The target was glutathione S-transferase from Corynebacterium.

Target sequence: MTIYHIARVPDWTDAQREGEYRVSTSGMSLDEVGYIHASTAAQVVPTAERFYQDETVPLCVLAIDESAVQHSGTEIREESGDDGQWYPHIYGPLDPEWVITVHPGEFGTDGRFVW

Starting binder: REEFRFSPEDARELIDEMANMATYFPAYREWAKARGMSEEEINRKLRRKFIAMLLYFYQKQEKKRRKKR

A model of the two together, with the target as the first chain:
């Protein structure tokens, strides 16, 4: 099963070089939040539009192998967000090797996120 | 007292980061072409994205320096 995380491209490229990704929603760190926020494919666009409208740094969408995360012993919890939907939260740093695909994405001039 | 600094180490880190950023450009180009974007618009957007990533990198390096004692 695949879950998704919206990342700033420089944060992702740094993580590939350093071997560990520790950023959650909107630039907040794993240490500040306690988990890395993730989503289903259908939740990506609404999440981007809610939290990243004003982001000036290029974004990408990380497609994450949920089984690889859990096999490592890293906990994933399904937790309710403010909108009443359930989101996967990764309770630990993300290993770049768990990322299957990196999707480009951006906001158009109409404020709609496409990926 | 707060002075702009750009050391030789900063320059090397910037060059390394530019190389990492280059891996993003082909993926974006293919993705944008598939969505019907013209080559001229793609190049313009990549230039703007590159500048934004450089500014972000610079800001992170300044933040790290301010957190050191």
């Amino acid at each position: 099963m695949t879950i998704y995380h919206i990342a700033r491209v420089p944060d992702w490229t740094d993580a590939q070089r350093e071997g560990e990704y520790r950023v959650s929603t909107s630039g907040m760190s794993l240490d500040e939040v306690g988990y890395i926020h993730a989503s289903t494919a259908a939740q990506v666009v609404p999440t981007a539009e809610r939290f990243y409208q004003d982001e000036t740094v290029p974004l990408c969408v990380l497609a994450i192998d949920e089984s690889a995360v859990q096999h490592s012993g890293t906990e994933i919890r399904e937790e309710s967000g403010d909108d009443g939907q359930w989101y996967p939260h990764i309770y630990g740093p993300l290993d770049p090797e768990w990322v299957i695909t990196v999707h480009p994405g951006e906001f158009g001039t109409d404020g709609r996120f496409v990926w | 007292r707060e002075e702009f600094r750009f050391s030789p180490e900063d320059a090397r880190e910037l060059i390394d980061e530019m190389a990492n950023m280059a891996t993003y450009f082909p993926a974006y180009r293919e993705w944008a072409k598939a969505r019907g974007m013209s080559e001229e618009e793609i190049n313009r957007k990549l230039r703007r994205k590159f500048i934004a990533m450089l500014l972000y990198f610079y800001q992170k390096q300044e933040k790290k320096r301010r957190k050191k004692r």

Every structure and every effect on binding here was a computational prediction, not a measurement.

## Mutant 1

Introduced into the starting binder, our first baseline, Y to W at position 28 and K to L at position 45 produced a large predicted loss in binding. Both original residues had held the target's E106, Y28 through packing and a hydrogen bond, K45 through a salt bridge. Tryptophan only grazed that area and leucine made no lasting contact, suggesting that this acidic residue needed polar partners.

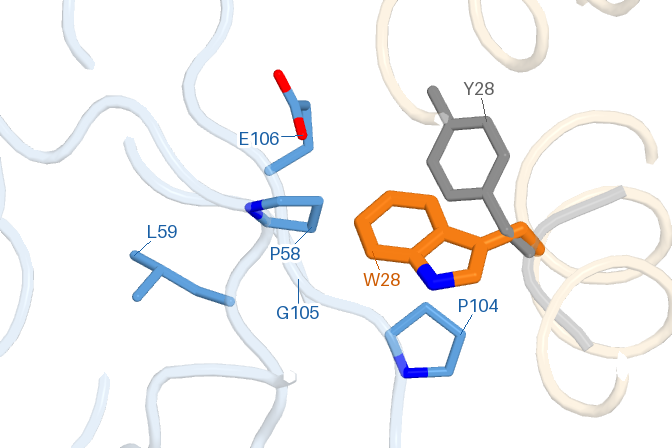
Y to W at position 28, old side chain gray and new orange, with the target's P104, G105 and E106 in blue. Only one of the repeated predictions is pictured each time, with dashes for its possible hydrogen bonds; the discussion ignores those that don't recur across predictions.

## Mutant 2

N to Y at position 20 and K to A at position 45 were expected to lower affinity. Tyrosine extended asparagine's contact with the target's T13 to Q16 and R17, but alanine gave up the salt bridge to E106. That loss may have outweighed the added packing.

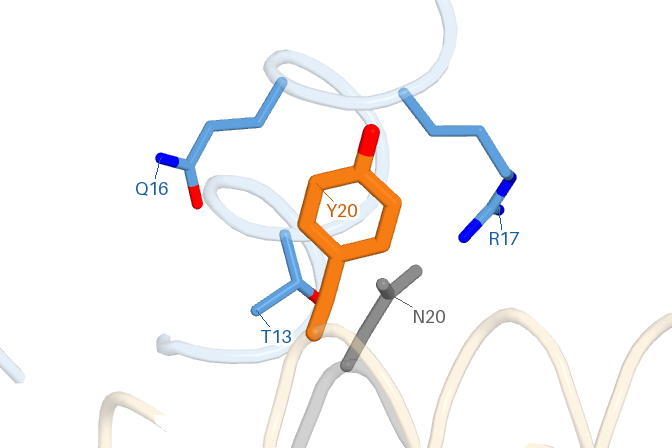
N to Y at position 20, beside the target's T13, Q16 and R17.

## Mutant 3

The prediction for Y to F at position 24 and A to L at position 27 placed them above the baseline. On the binder's first helix, F24 kept the contact with the target's V9 and added P104. Alanine had only brushed P104, whereas leucine settled against both it and V102. This nonpolar patch probably suited the more hydrophobic pair, and both changes were carried forward.

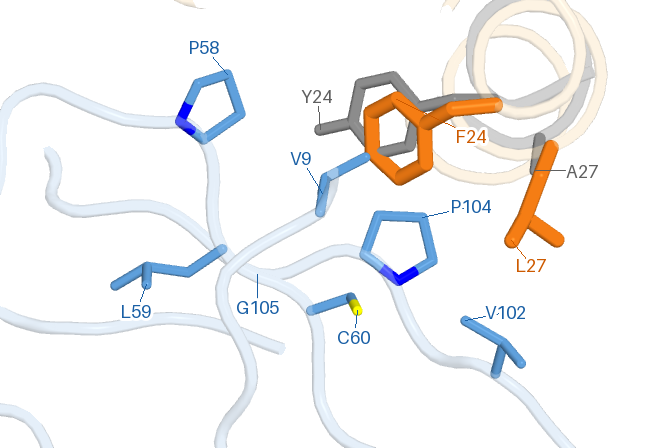
Y to F at position 24 and A to L at position 27, near the target's V9, V102 and P104.

## Mutant 4

Next came K to Y at position 49 and M to A at position 53, on the second helix. Predicted binding was enhanced. Y49 replaced lysine's salt bridge to the target's E106 with a hydrogen bond, and lay against V57 as well as P58.

Alanine surrendered methionine's packing against the target's V9, P10 and P58, but the binder's M21 now reached V9 and P10, and its A52 met the target's T56. The smaller residue may have let its neighbours settle closer, though neither change was tested alone. Both joined the baseline.

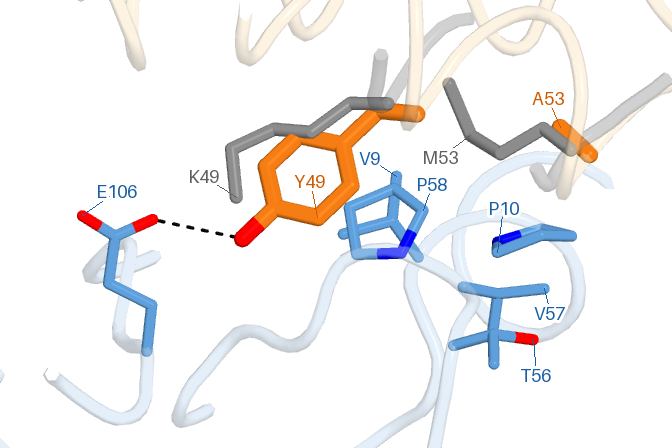
K to Y at position 49 and M to A at position 53, near the target's P10, V57, P58 and E106.

## Mutant 5

For modelled binding, W to F at position 31 with Q to R at position 61 was strongly detrimental. The smaller ring kept the target's P104, E106, V114 and W115 but lost G105, while position 61 had no stable contact either way. The binder also shifted, losing packing at the target's P10, T56 and V57, which may explain the drop.

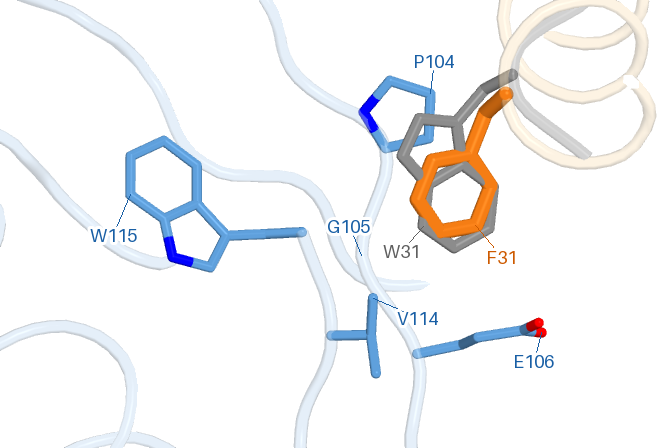
W to F at position 31, among the target's P104, G105, E106, V114 and W115.

## Mutant 6

With N to L at position 20 and K to E at position 63, predicted engagement faded sharply. The binder's N20 had rested against the target's T13 and R17 and hydrogen-bonded to the T13 backbone, which a leucine side chain cannot do. Its K63 had no regular partner. The mutant could not be placed reliably, so the lost bond remained only a possible cause.

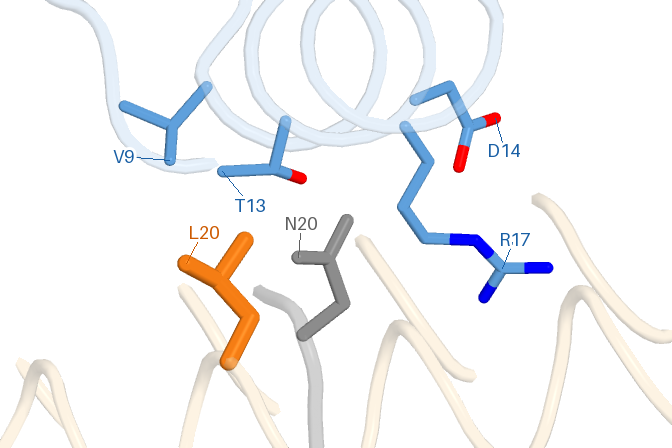
N to L at position 20, laid onto the baseline pose near the target's T13, D14 and R17.

## Mutant 7

Introduced into the baseline, W to F at position 31 and Y to D at position 56 produced a predicted loss in binding. F31 again missed the target's G105. Y56 had nestled among the target's R8, P10, D11 and V57, hydrogen-bonding to D11. Aspartate kept V57 and formed a salt bridge with R8, but the binder's F57 let go of the target's P10 and D14. The new charge pair apparently could not repay the lost aromatic packing.

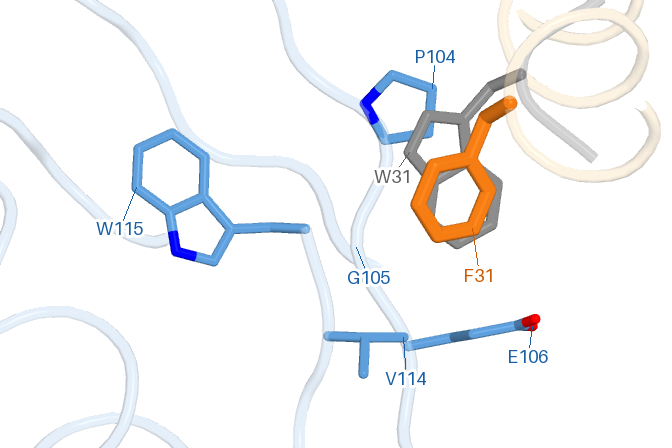
W to F at position 31, with the target's P104, G105, E106, V114 and W115.

## Mutant 8

F to L at position 4 and N to L at position 20 were expected to lower affinity greatly. The binder's F4 sat in a loop without lasting target contact, and again no dependable pose emerged. Sharing L20 with mutant 6 strengthened the suspicion that asparagine's hydrogen bond mattered.

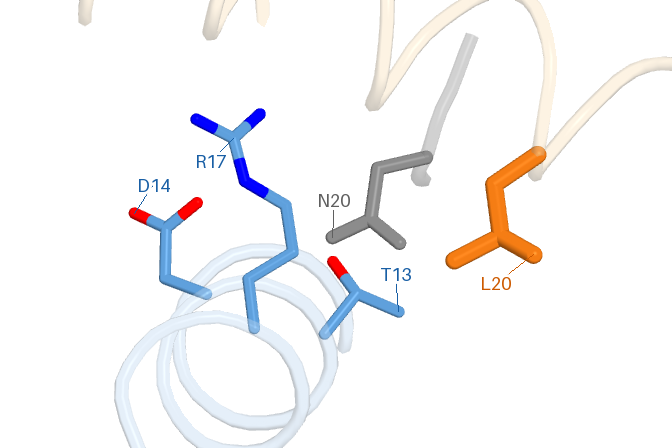
N to L at position 20, overlaid on the baseline pose beside the target's T13, D14 and R17.

## Mutant 9

The calculation put Y to D at position 56 with K to E at position 68 below the baseline. Position 68 held no target residue before or after. D56 again traded tyrosine's broad contact for a salt bridge to the target's R8, while the binder's F57 lost its packing and its K60 lay near the like-charged R8. The missing tyrosine seemed the likelier cause.

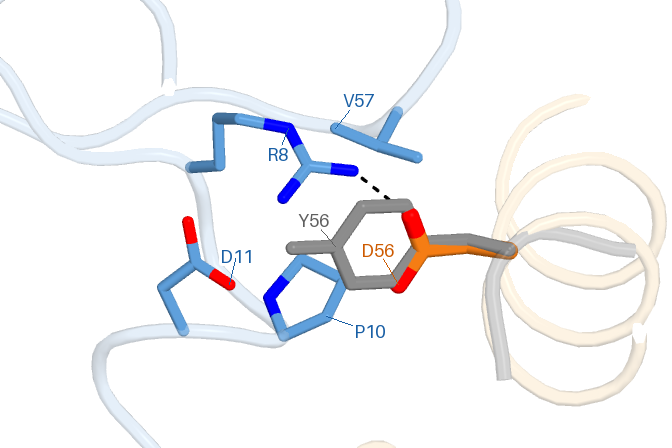
Y to D at position 56, among the target's R8, P10, D11 and V57.

## Mutant 10

Here the changes were E to D at position 30 and W to F at position 31. Predicted binding was greatly diminished. The binder's E30 had no steady partner, while W31 had covered the target's patch around P104 and W115. Without a trustworthy pose, contacts could not explain the result.

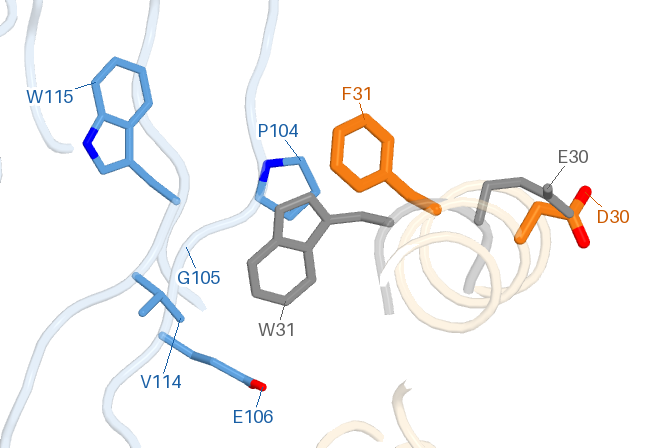
E to D at position 30 and W to F at position 31, laid onto the baseline pose near the target's P104 and W115.

## Mutant 11

As far as computed binding went, A to R at position 19 with W to F at position 31 was roughly neutral. Neither residue at position 19 engaged the target, and F31 kept all of tryptophan's partners except G105. Phenylalanine could thus be tolerated, so losing that contact could not by itself account for the earlier drops.

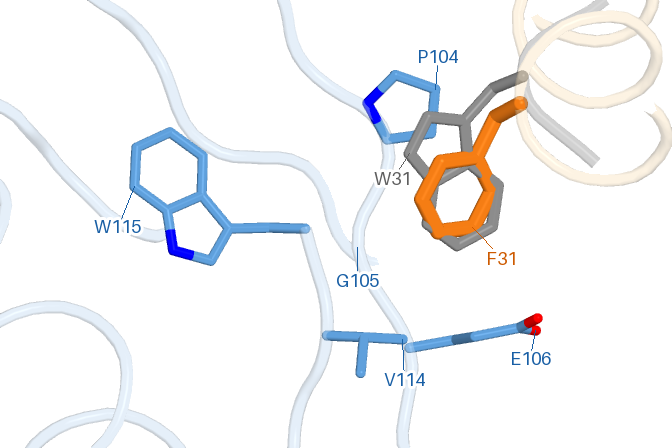
W to F at position 31, facing the target's P104, G105, E106, V114 and W115.

## Mutant 12

With D to E at position 16 and F to A at position 57, engagement was predicted to fade. Either acid at position 16 merely skimmed the target's R17. Alanine, however, lost the ring's packing against the target's P10 and D14, and the binder's M21 moved from V9 and P10 to P58. The ring probably helped seat the binder on that target helix.

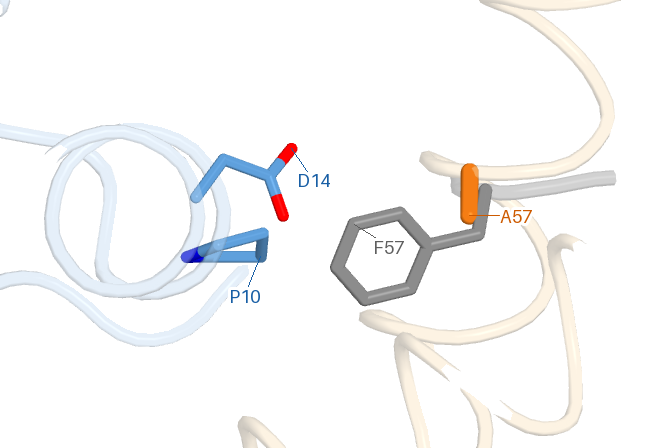
F to A at position 57, beside the target's P10 and D14.

## Mutant 13

Modelling placed N to Y at position 20 with Y to D at position 56 far below the baseline. Y20 lay against the target's V9, T13 and P58 but lacked the hydrogen bond to the T13 backbone. D56 paired with the target's R8 yet sat near the negative D11, and the binder's M21 and F57 both lost P10. Disturbing both helices may have compounded the damage.

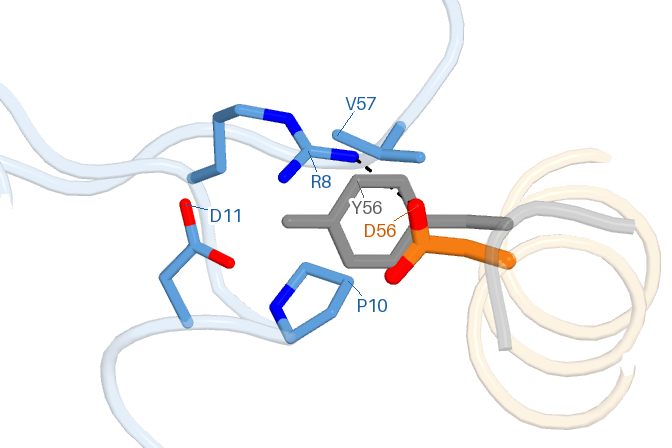
Y to D at position 56, with the target's R8, P10, D11 and V57.

## Mutant 14

Added to the baseline, D to T at position 16 and Y to F at position 49 produced a large loss in predicted binding. D16 had scarcely reached the target's R17, whereas Y49 had bonded to its E106 through the hydroxyl that phenylalanine lacks. That made the hydroxyl a plausible explanation, though the mutant's pose was too uncertain to check.

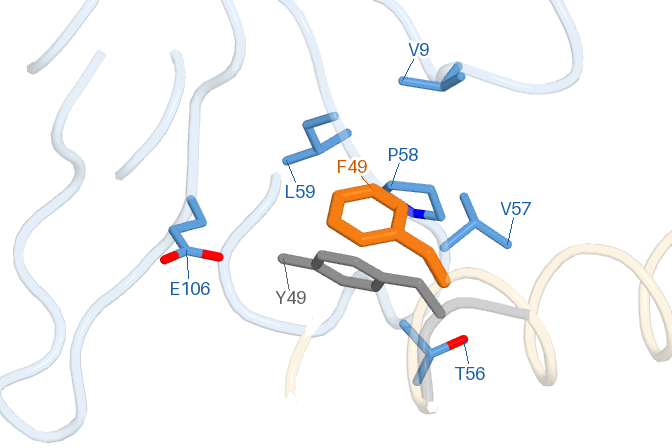
Y to F at position 49, overlaid on the baseline pose near the target's V57, P58 and E106.

## Mutant 15

E to D at position 39 and K to Q at position 45 were expected to lower affinity sharply. Position 39 made no lasting contact, and glutamine lost only lysine's by now faint touch on the target's E106 and F107. Elsewhere, the binder's L27 and Y28 lost packing against P104 and E106, respectively. A positive charge near E106 may have helped, but the direct contacts hardly explained so large a fall.

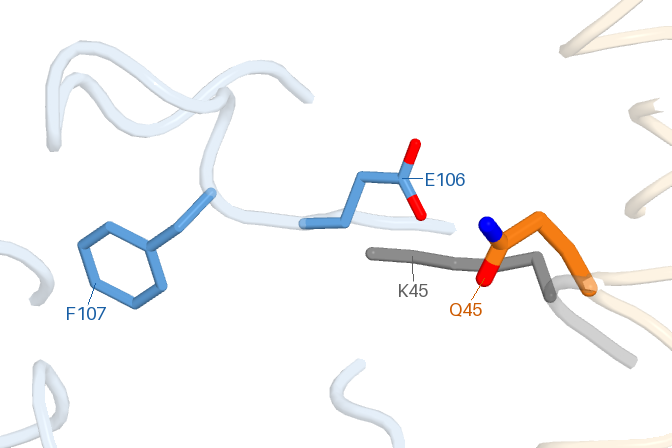
K to Q at position 45, near the target's E106 and F107.

## Mutant 16

This mutant combined W to F at position 31 with N to D at position 43. Computed binding was much diminished. F31 lost the target's G105, and position 43 had no stable partner in either form. The binder shifted, giving up contacts with the target's P10, T56 and V57. Why it moved here but not in mutant 11 was unclear.

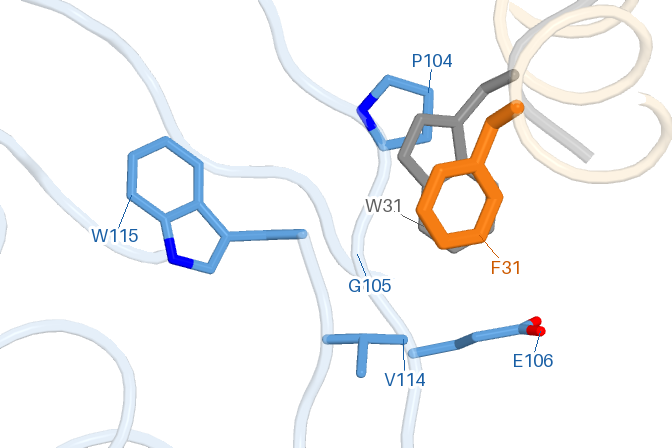
W to F at position 31, beside the target's P104, G105, E106, V114 and W115.

## What the predictions favored

The best design was mutant 4, predicted to bind far better than the start. It carried Y to F at position 24, A to L at position 27, K to Y at position 49 and M to A at position 53.

Final binder: REEFRFSPEDARELIDEMANMATFFPLYREWAKARGMSEEEINRKLRRYFIAALLYFYQKQEKKRRKKR

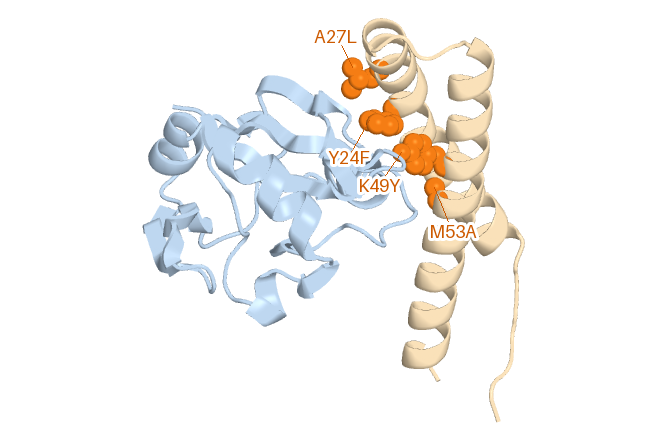
The final complex, target pale blue and binder pale orange, with the changed side chains as orange spheres.

The predictions favored hydrophobic binder residues at 21, 24 and 27 over the target's V9, P10, V102 and P104, and a small residue at 53 paired with tyrosine at 49. Aromatic rings carried much of the remaining interface: Y56 and F57 around the target's P10, and W31, more dependable than phenylalanine, between P104 and W115.

They also favored specific polar partners: the binder's Y28, R35 and Y49 for the target's E106, with K45 nearby, N20 for the target's T13 backbone, and K60 for its D14. The choices to avoid, though each was seen only alongside another change, were leucine or tyrosine at 20, tryptophan at 28, replacing lysine at 45, phenylalanine at 49, aspartate at 56 and alanine at 57.